# Fitting a minibinder to the helical face of a STAS domain

The surface this binder covers is a mostly helical patch on a STAS domain-containing protein from Aurantimonadaceae. Alanines and larger nonpolar side chains lie among threonines and glutamines, with some charged residues and the protein's C-terminal tail nearby.

The target sequence is: MPRKSTKASSVEGTVYSLPPVLDLKAATPLVEKLMSLKGQNIVLDASKVERLGTQCVQILIAAAATWKDDMASFAIAEPSDSFTSGLHVLGLTPQAILEKEVAQ

The starting design, an 83-residue minibinder, is: SKAEEARFKAVFKAGYEYLEELKKVSEELADELIKLAERAEKSGKKPHRRVGVILLLVVMDAPPEDMEEVLKVAIKILLFILN

Predicted starting complex, target first:
Amino acid sequence: MPRKSTKASSVEGTVYSLPPVLDLKAATPLVEKLMSLKGQNIVLDASKVERLGTQCVQILIAAAATWKDDMASFAIAEPSDSFTSGLHVLGLTPQAILEKEVAQ
Amino acid sequence: SKAEEARFKAVFKAGYEYLEELKKVSEELADELIKLAERAEKSGKKPHRRVGVILLLVVMDAPPEDMEEVLKVAIKILLFILN
């Protein structure tokens, strides 16, 4: 349980908990879920992620870009070590992804 | 940024050349992805072009045993953002 972290109550929008295994086989379900949430402010709970494959990282980057264009908030909360490591493969930092809707 | 735009153009060019070679493996999937990637590149919307760039990079890095599924996933994502 995170300490005094920013809670979902301070971030308006739909919360979606990412599954533990985000590999190639999870890519289509992830795209479909994000498509269903398009246009809404969202918070992705990344606390349970145990494996993050390249394809799913690209989907998250694409979604972040899409939400930015829609002027809707896109945030990633509570990133696990595995999630953070998966982003590092592509030269991304958790802070760029953890940015809340405040910049939106 | 100007650097980001130059990167977009370079990746689209490389991606199209790569996909033309992939037609030898799956003409239907490669042709469909080329068509959608061109729509994303020509879009006046930056997120469309950004998604196109990312998907082409993913395709160019995909291992051969996963290529068909990666192409199908890329097509689904482009249809999502373009429609």
């Amino acid at each position: 349980m995170p300490r005094k972290s920013t809670k979902a109550s301070s971030v308006e929008g739909t919360v979606y908990s990412l599954p533990p295994v985000l590999d190639l086989k999870a890519a289509t379900p992830l795209v479909e879920k994000l498509m269903s949430l398009k246009g809404q402010n969202i918070v992705l709970d990344a606390s349970k992620v145990e494996r993050l494959g390249t394809q799913c990282v690209q989907i998250l980057i694409a979604a972040a870009a899409t939400w930015k264009d829609d002027m809707a908030s896109f945030a990633i909360a509570e990133p696990s070590d595995s999630f953070t490591s998966g982003l590092h493969v592509l030269g991304l930092t958790p802070q760029a992804i953890l940015e809340k809707e405040v910049a939106q | 940024s100007k650097a980001e735009e130059a990167r977009f153009k370079a990746v689209f060019k490389a991606g199209y050349e790569y996909l033309e070679e992939l037609k030898k493996v799956s003409e239907e999937l490669a042709d469909e992805l080329i068509k959608l990637a061109e729509r994303a590149e020509k879009s006046g919307k930056k997120p469309h072009r950004r998604v196109g760039v990312i998907l082409l990079l993913v395709v160019m890095d995909a291992p051969p045993e996963d290529m068909e599924e990666v192409l199908k996933v890329a097509i689904k994502i482009l249809l999502f953002i373009l429609n």

Nothing here is measured: all structures and binding outcomes are computed predictions. Each trial edits the best binder so far, called the incumbent, and is judged against it. At the outset, the model cannot place the binder on the target with confidence.

## 1. Lysine 76 to arginine

Changing lysine 76 to arginine, in the binder's fourth helix, leaves predicted affinity about the same. The positive charge is preserved, and neither version settles into a reliable pose. The starting design remains the incumbent.

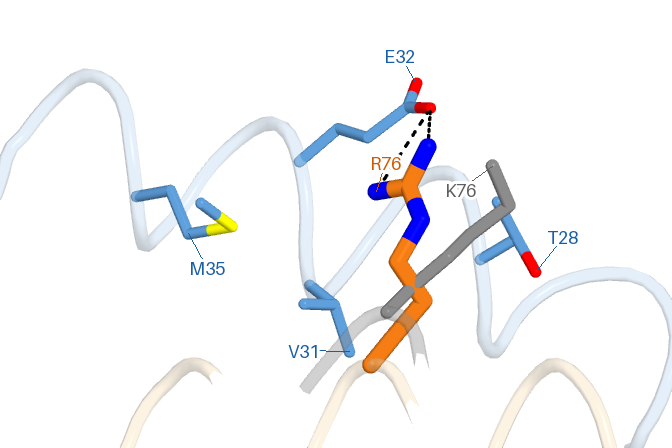
Lysine 76 to arginine, with the old side chain in gray, the new one in orange, and target Thr28, Val31, Glu32 and Met35 in blue. These views use one predicted model apiece and draw its polar contacts as dashes; some don't hold up in repeat predictions, and the text doesn't count them.

## 2. Phenylalanine 80 to valine

One turn further along, phenylalanine 80 to valine is expected to hurt and is dropped. Valine offers less nonpolar surface and suits a helix less well, but with both poses uncertain, no contact can be blamed.

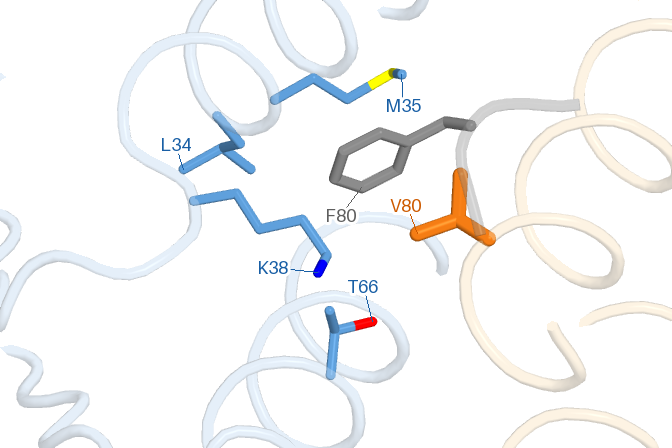
Phenylalanine 80 to valine, near target Leu34, Met35, Lys38 and Thr66.

## 3. Glutamate 69 to threonine

Glutamate 69 to threonine, earlier in the same helix, is predicted to be tolerated but no improvement. Shortening the side chain and removing its charge leaves the binder's placement unresolved, and glutamate stays.

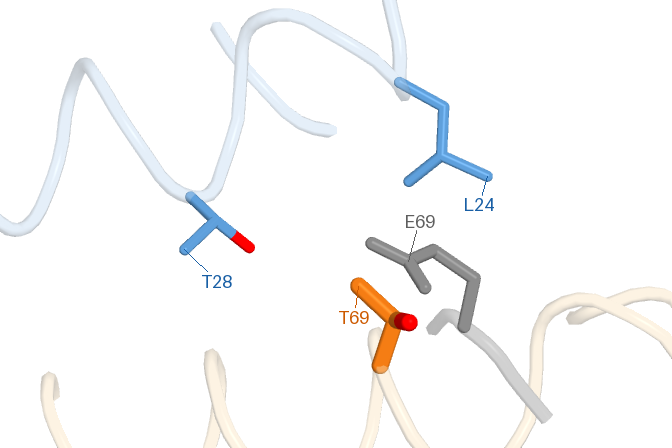
Glutamate 69 to threonine, beside target Leu24 and Thr28.

## 4. Aspartate 66 to leucine and isoleucine 81 to aspartate

Together, aspartate 66 to leucine and isoleucine 81 to aspartate are computed to be unfavorable. They exchange acidic and nonpolar character between the ends of the fourth helix. There is no trustworthy pose to interpret and no way to separate their effects. Neither is kept.

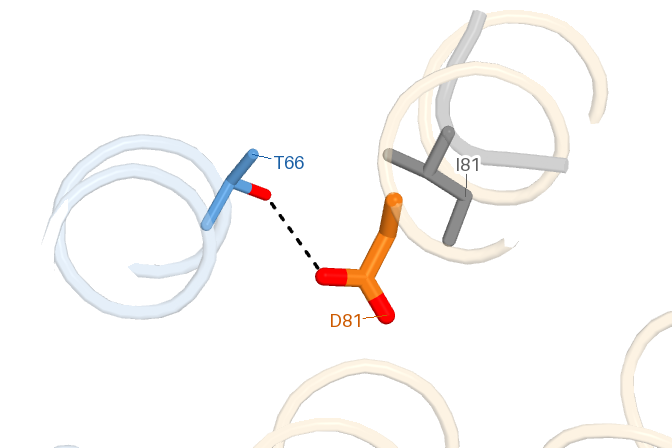
Isoleucine 81 to aspartate, with target Thr66.

## 5. Isoleucine 77 to leucine and phenylalanine 80 to histidine

With isoleucine 77 to leucine and phenylalanine 80 to histidine, the design is less likely to bind, by the model. One edit moves a side-chain branch, and the other brings a smaller, more polar ring into the fourth helix. The pose is still too uncertain to supply a reason, and the starting design stands.

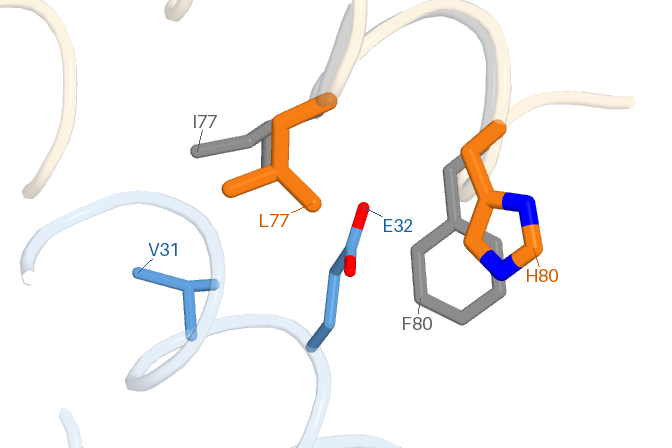
Isoleucine 77 to leucine and phenylalanine 80 to histidine near target Val31 and Glu32, with the old binder laid onto the new pose.

## 6. Phenylalanine 80 to leucine

Phenylalanine 80 to leucine is predicted to be advantageous, and this variant becomes the incumbent. The binder now has a well-defined pose. Its Leu80 nestles among target Val31, Met35, Ala63 and Thr66, and its backbone hydrogen-bonds to that threonine. Leucine plausibly reaches further than valine into this recess between helices, while fitting more easily than a rigid ring.

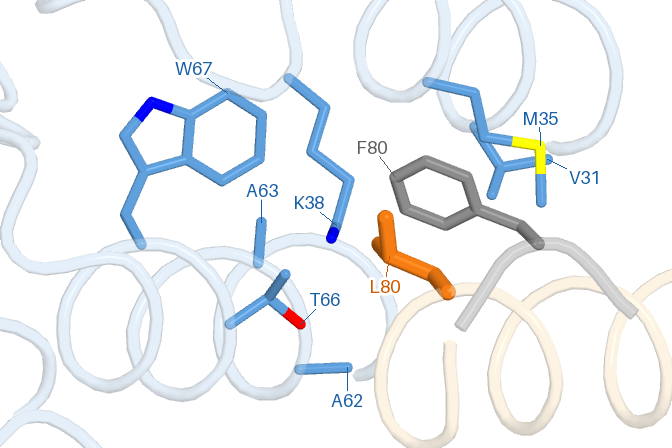
Phenylalanine 80 to leucine, among target Val31, Met35, Ala62, Ala63 and Thr66.

## 7. Valine 73 to isoleucine and lysine 76 to methionine

Predicted affinity is lower with valine 73 to isoleucine and lysine 76 to methionine, so both are discarded. The isoleucine keeps valine's contact with target Ala27 and adds Leu24. The methionine still lies against target Thr28 and Val31 but cannot make lysine's salt bridge to Glu32. Binder His48 also loses its hydrogen bond to target Asp69. The polar losses may outweigh the added packing, though neither edit is tested alone.

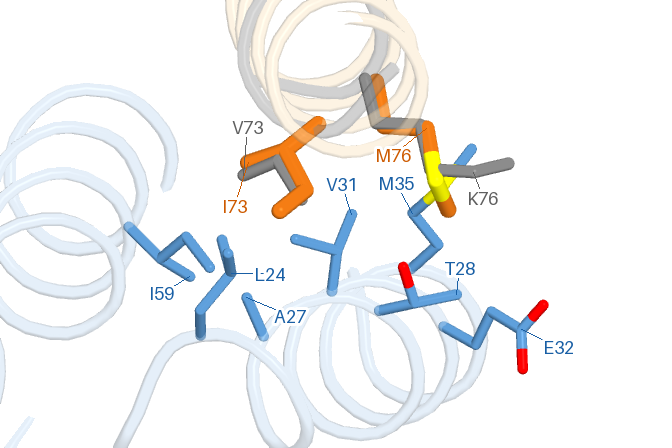
Valine 73 to isoleucine and lysine 76 to methionine, facing target Leu24, Ala27, Thr28, Val31 and Glu32.

## 8. Valine 51 to isoleucine

In the third helix, valine 51 to isoleucine is expected to help greatly and is carried forward. Both side chains rest on target Ala62, while elsewhere binder Val73 gains contact with target Gln55. The extra carbon may fill space above the small alanine, although the contacts change little for so large an effect.

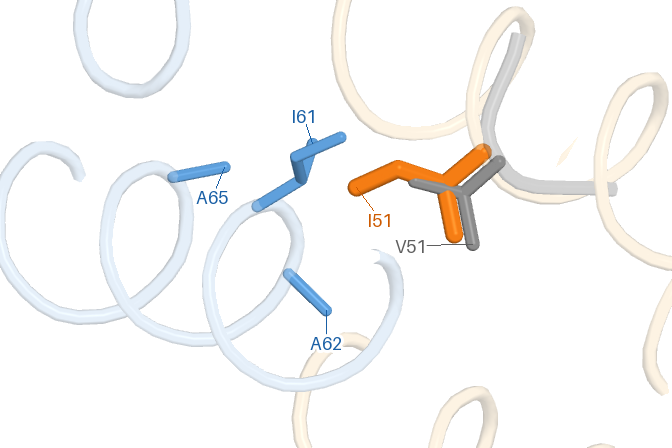
Valine 51 to isoleucine, against target Ile61, Ala62 and Ala65.

## 9. Serine 1 to tyrosine

Serine 1 to tyrosine, in the loop at the binder's N-terminus, is computed to be strongly unfavorable. Neither residue makes a lasting contact with the target, and binder Lys76 even gains packing against target Glu32. The contacts do not explain this result. Serine is retained.

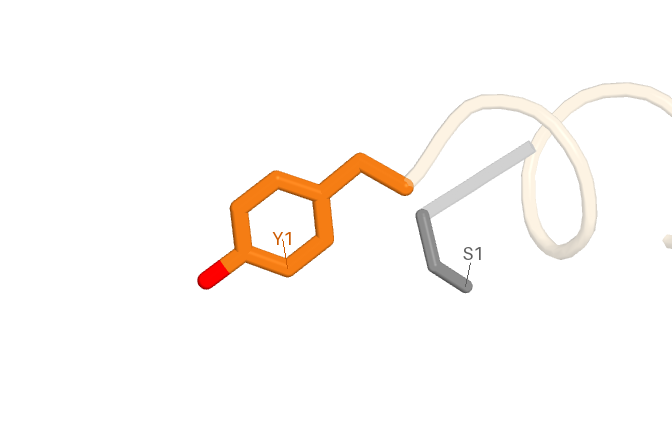
Serine 1 to tyrosine, with the old binder laid onto the new pose and no target residue near enough to draw.

## 10. Lysine 76 to histidine

Lysine 76 to histidine makes the design far less likely to bind, by the model. Lysine runs its carbon chain over target Thr28 and Val31 and pairs its charge with Glu32, whereas histidine keeps only the Val31 contact. Length and positive charge both seem to matter, which fits the neutral result for arginine. Lysine stays.

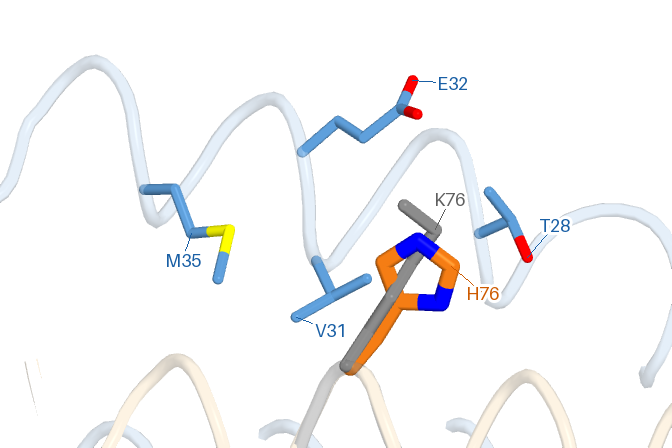
Lysine 76 to histidine, opposite target Thr28, Val31, Glu32 and Met35.

## 11. Leucine 55 to tyrosine

Leucine 55 to tyrosine, in the third helix, is predicted to be severely damaging and is rejected. Leucine only grazes target Gln58, and tyrosine finds no consistent partner. Binder Val73, Ile77 and Leu80 also lose their respective contacts with target Gln55, Gln58 and Thr66, suggesting that the bulky ring disturbs the seating of the neighboring helix.

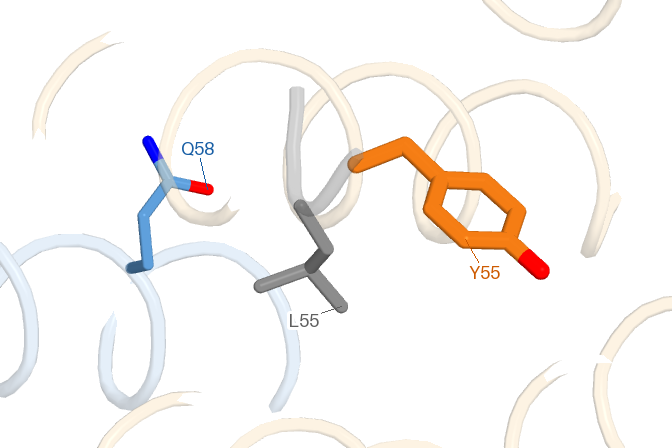
Leucine 55 to tyrosine, near target Gln58.

## 12. Leucine 80 to tyrosine

Predicted affinity is far lower after changing leucine 80 to tyrosine. In the incumbent, the leucine contacts target Val31, Met35, Ala62, Ala63 and Thr66, with a backbone hydrogen bond now to target Lys38. With tyrosine, the model can no longer place the binder reliably. A large, hydroxyl-tipped ring probably fits this mostly nonpolar recess poorly, and leucine remains.

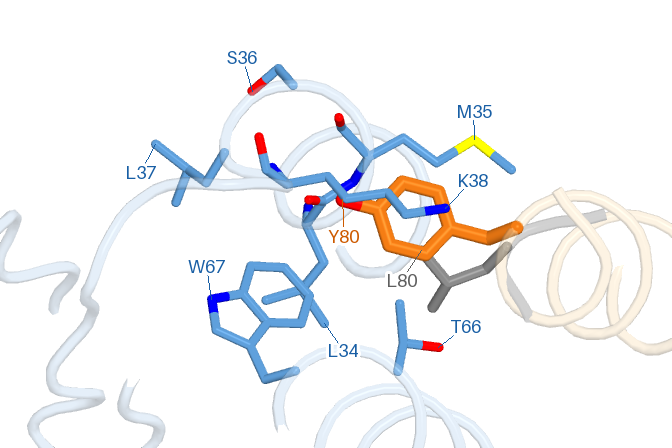
Leucine 80 to tyrosine near target Met35, Lys38, Thr66 and Trp67, with the variant laid onto the earlier design's pose.

## 13. Arginine 50 to phenylalanine and isoleucine 51 to valine

Arginine 50 to phenylalanine with isoleucine 51 to valine is expected to hurt badly, and the incumbent holds. Binder position 50 trades a glancing contact with target Ala103 for one with Ile61, while the valine still meets target Ala62. Binder Val58 gains target Gln58, but binder Val73 loses target Gln55. Undoing the edit from trial 8 could account for the decline by itself, so the phenylalanine's part is unclear.

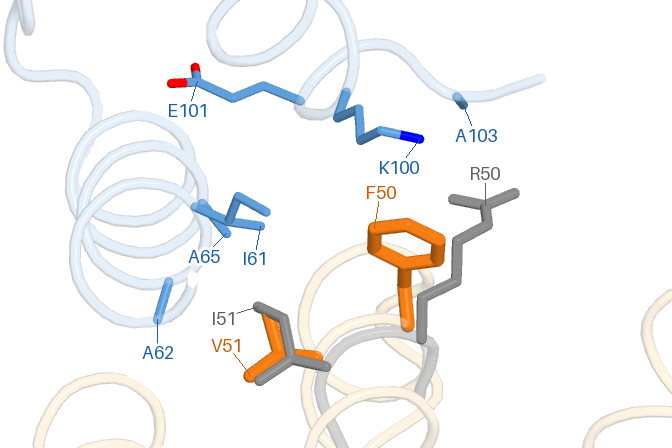
Arginine 50 to phenylalanine and isoleucine 51 to valine, with target Ile61, Ala62, Glu101 and Ala103.

## 14. Isoleucine 54 to arginine

Isoleucine 54 to arginine, in the third helix, is computed to be favorable and joins the incumbent. Isoleucine brushes target Gln58, and arginine lightly touches Ile61 as well. Binder Lys76 also gains packing against target Glu32. A long, flexible side chain with a charged tip may suit this partly polar edge, though such faint contacts are thin evidence.

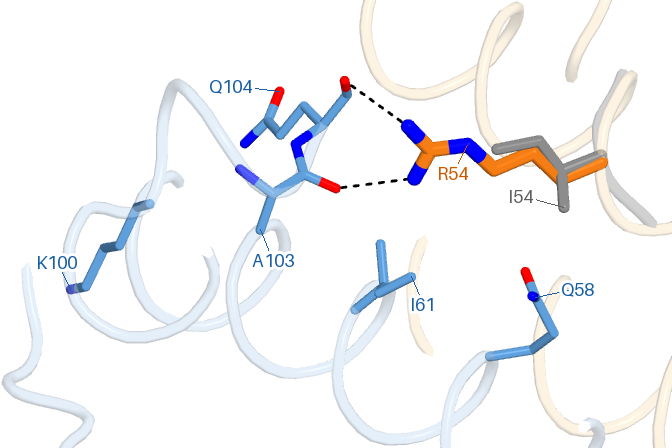
Isoleucine 54 to arginine, near target Gln58, Ile61, Lys100, Ala103 and Gln104.

## 15. Valine 58 to methionine

Valine 58 to methionine, one turn along, leaves predicted affinity essentially unchanged. Packing shifts from target Thr54 to Gln55 and Gln58, and binder His48 gains a hydrogen bond to target Asp69. The old and new arrangements appear roughly equivalent, and the incumbent keeps valine.

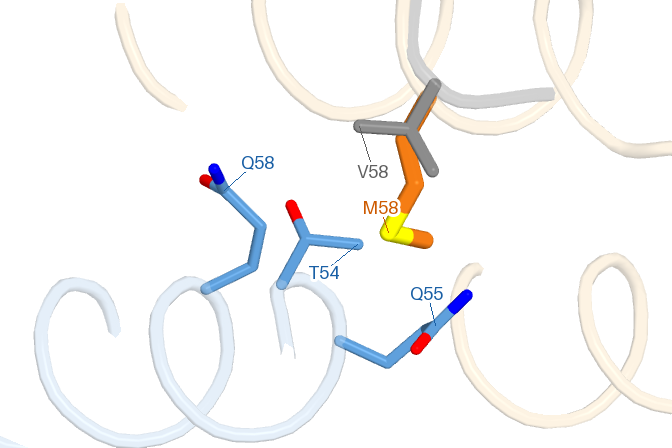
Valine 58 to methionine, beside target Thr54, Gln55 and Gln58.

## 16. Leucine 55 to isoleucine and leucine 79 to glutamate

Combining leucine 55 to isoleucine with leucine 79 to glutamate gives higher predicted affinity, and both edits are kept. The isoleucine sits against target Gln58, which leucine only skims, while position 79 in the binder's fourth helix remains marginal to target Met35. Binder Lys46 gains a backbone hydrogen bond to target Gln104, and binder Pro47 settles onto target Val102 and Ala103, though binder Leu80 loses its backbone bond to target Lys38. Closer engagement of the tail may explain the gain, but neither edit can claim it alone.

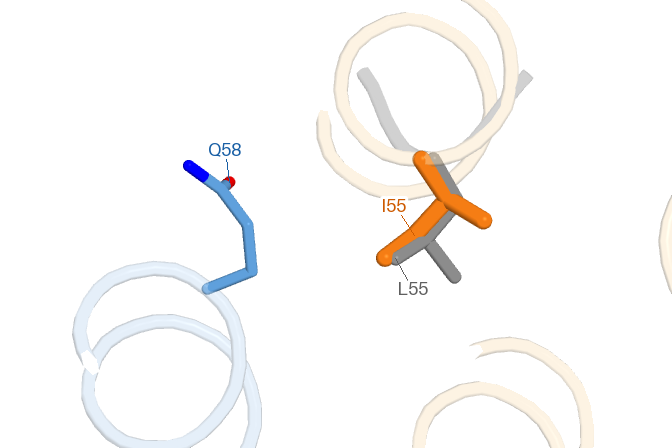
Leucine 55 to isoleucine, next to target Gln58.

## 17. Isoleucine 51 to alanine

Isoleucine 51 to alanine is predicted to be highly damaging and is not adopted. Isoleucine now covers target Ile61 and Ala62, whereas alanine holds no steady contact. Binder Lys46 lets go of target Gln104, and binder Pro47 of target Val102. A new hydrogen bond from binder Arg54 to target Gln58 does not compensate. As with valine, the side chain seems too small for the space.

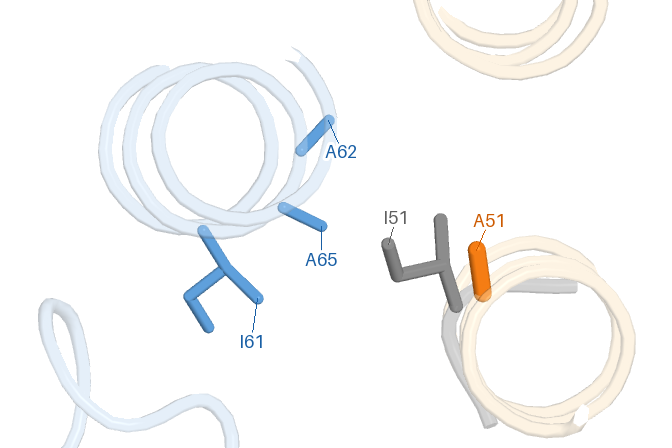
Isoleucine 51 to alanine, facing target Ile61, Ala62 and Ala65.

## 18. Isoleucine 77 to leucine and isoleucine 81 to asparagine

A design carrying isoleucine 77 to leucine and isoleucine 81 to asparagine is much less likely to bind, by the model. The incumbent's Ile77 lies on target Gln58 and Ile59, and its Ile81 on target Ala62, but the variant has no dependable pose. Altered branching, a polar amide on a nonpolar patch, or both could be responsible. Both isoleucines stay.

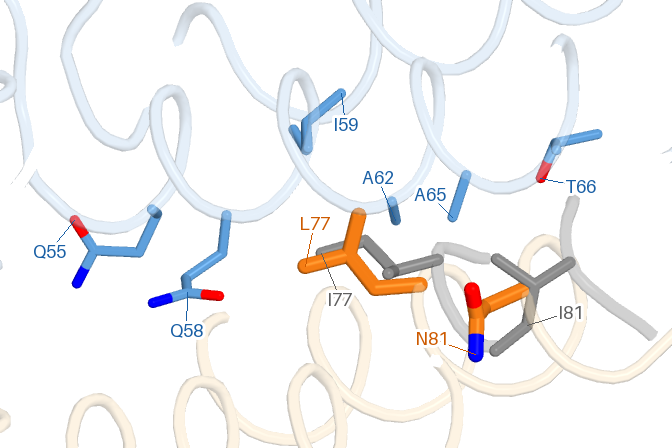
Isoleucine 77 to leucine and isoleucine 81 to asparagine, with target Gln58, Ile59, Ala62 and Thr66.

## What this target wants from a binder

The best design overall comes from trial 16, with predicted affinity far higher than at the start and a confidently modelled interface. It carries valine 51 to isoleucine, isoleucine 54 to arginine, leucine 55 to isoleucine, leucine 79 to glutamate and phenylalanine 80 to leucine.

Its sequence is: SKAEEARFKAVFKAGYEYLEELKKVSEELADELIKLAERAEKSGKKPHRRIGVRILLVVMDAPPEDMEEVLKVAIKILELILN

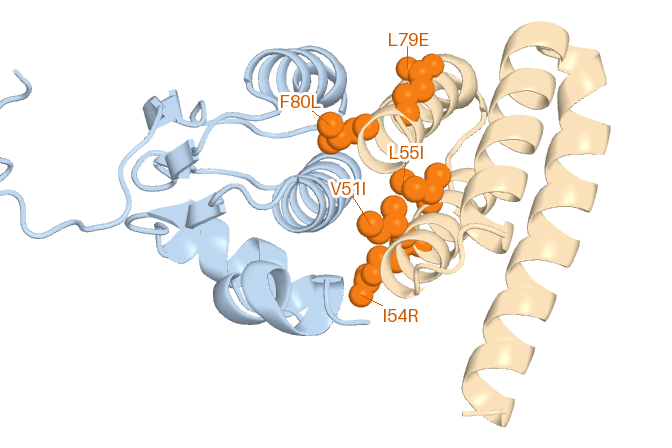
The whole final complex, with the target in pale blue, the binder in pale orange and the side chains that differ from the start as orange spheres.

The predictions favor closely sized aliphatic side chains on the binder's third and fourth helices. The clearest cases are leucine at binder position 80, between target Met35 and Thr66, and isoleucine at position 51, over target Ile61 and Ala62. Binder Ile55, Ile77 and Ile81 extend this surface, though the case for those exact residues rests on paired edits.

Around that core, the predictions favor long, positively charged side chains facing the target's acids. In the final model, binder Lys76 forms a salt bridge with target Glu32, and binder Arg54 with target Glu101. Binder Lys45 and His48 engage target Asp69, while binder Lys46 and Pro47 hold the tail, although no trial edits those positions.

The substitutions to avoid, by the model, are rings or a short valine at binder position 80, smaller residues at 51, a bulky tyrosine at 55 and loss of the long, charged side chain at 76. Polar residues at 81 are suspect, and tyrosine at the N-terminus is disfavored for no evident reason. There is more latitude at binder position 58, where valine and methionine are predicted to serve about equally well.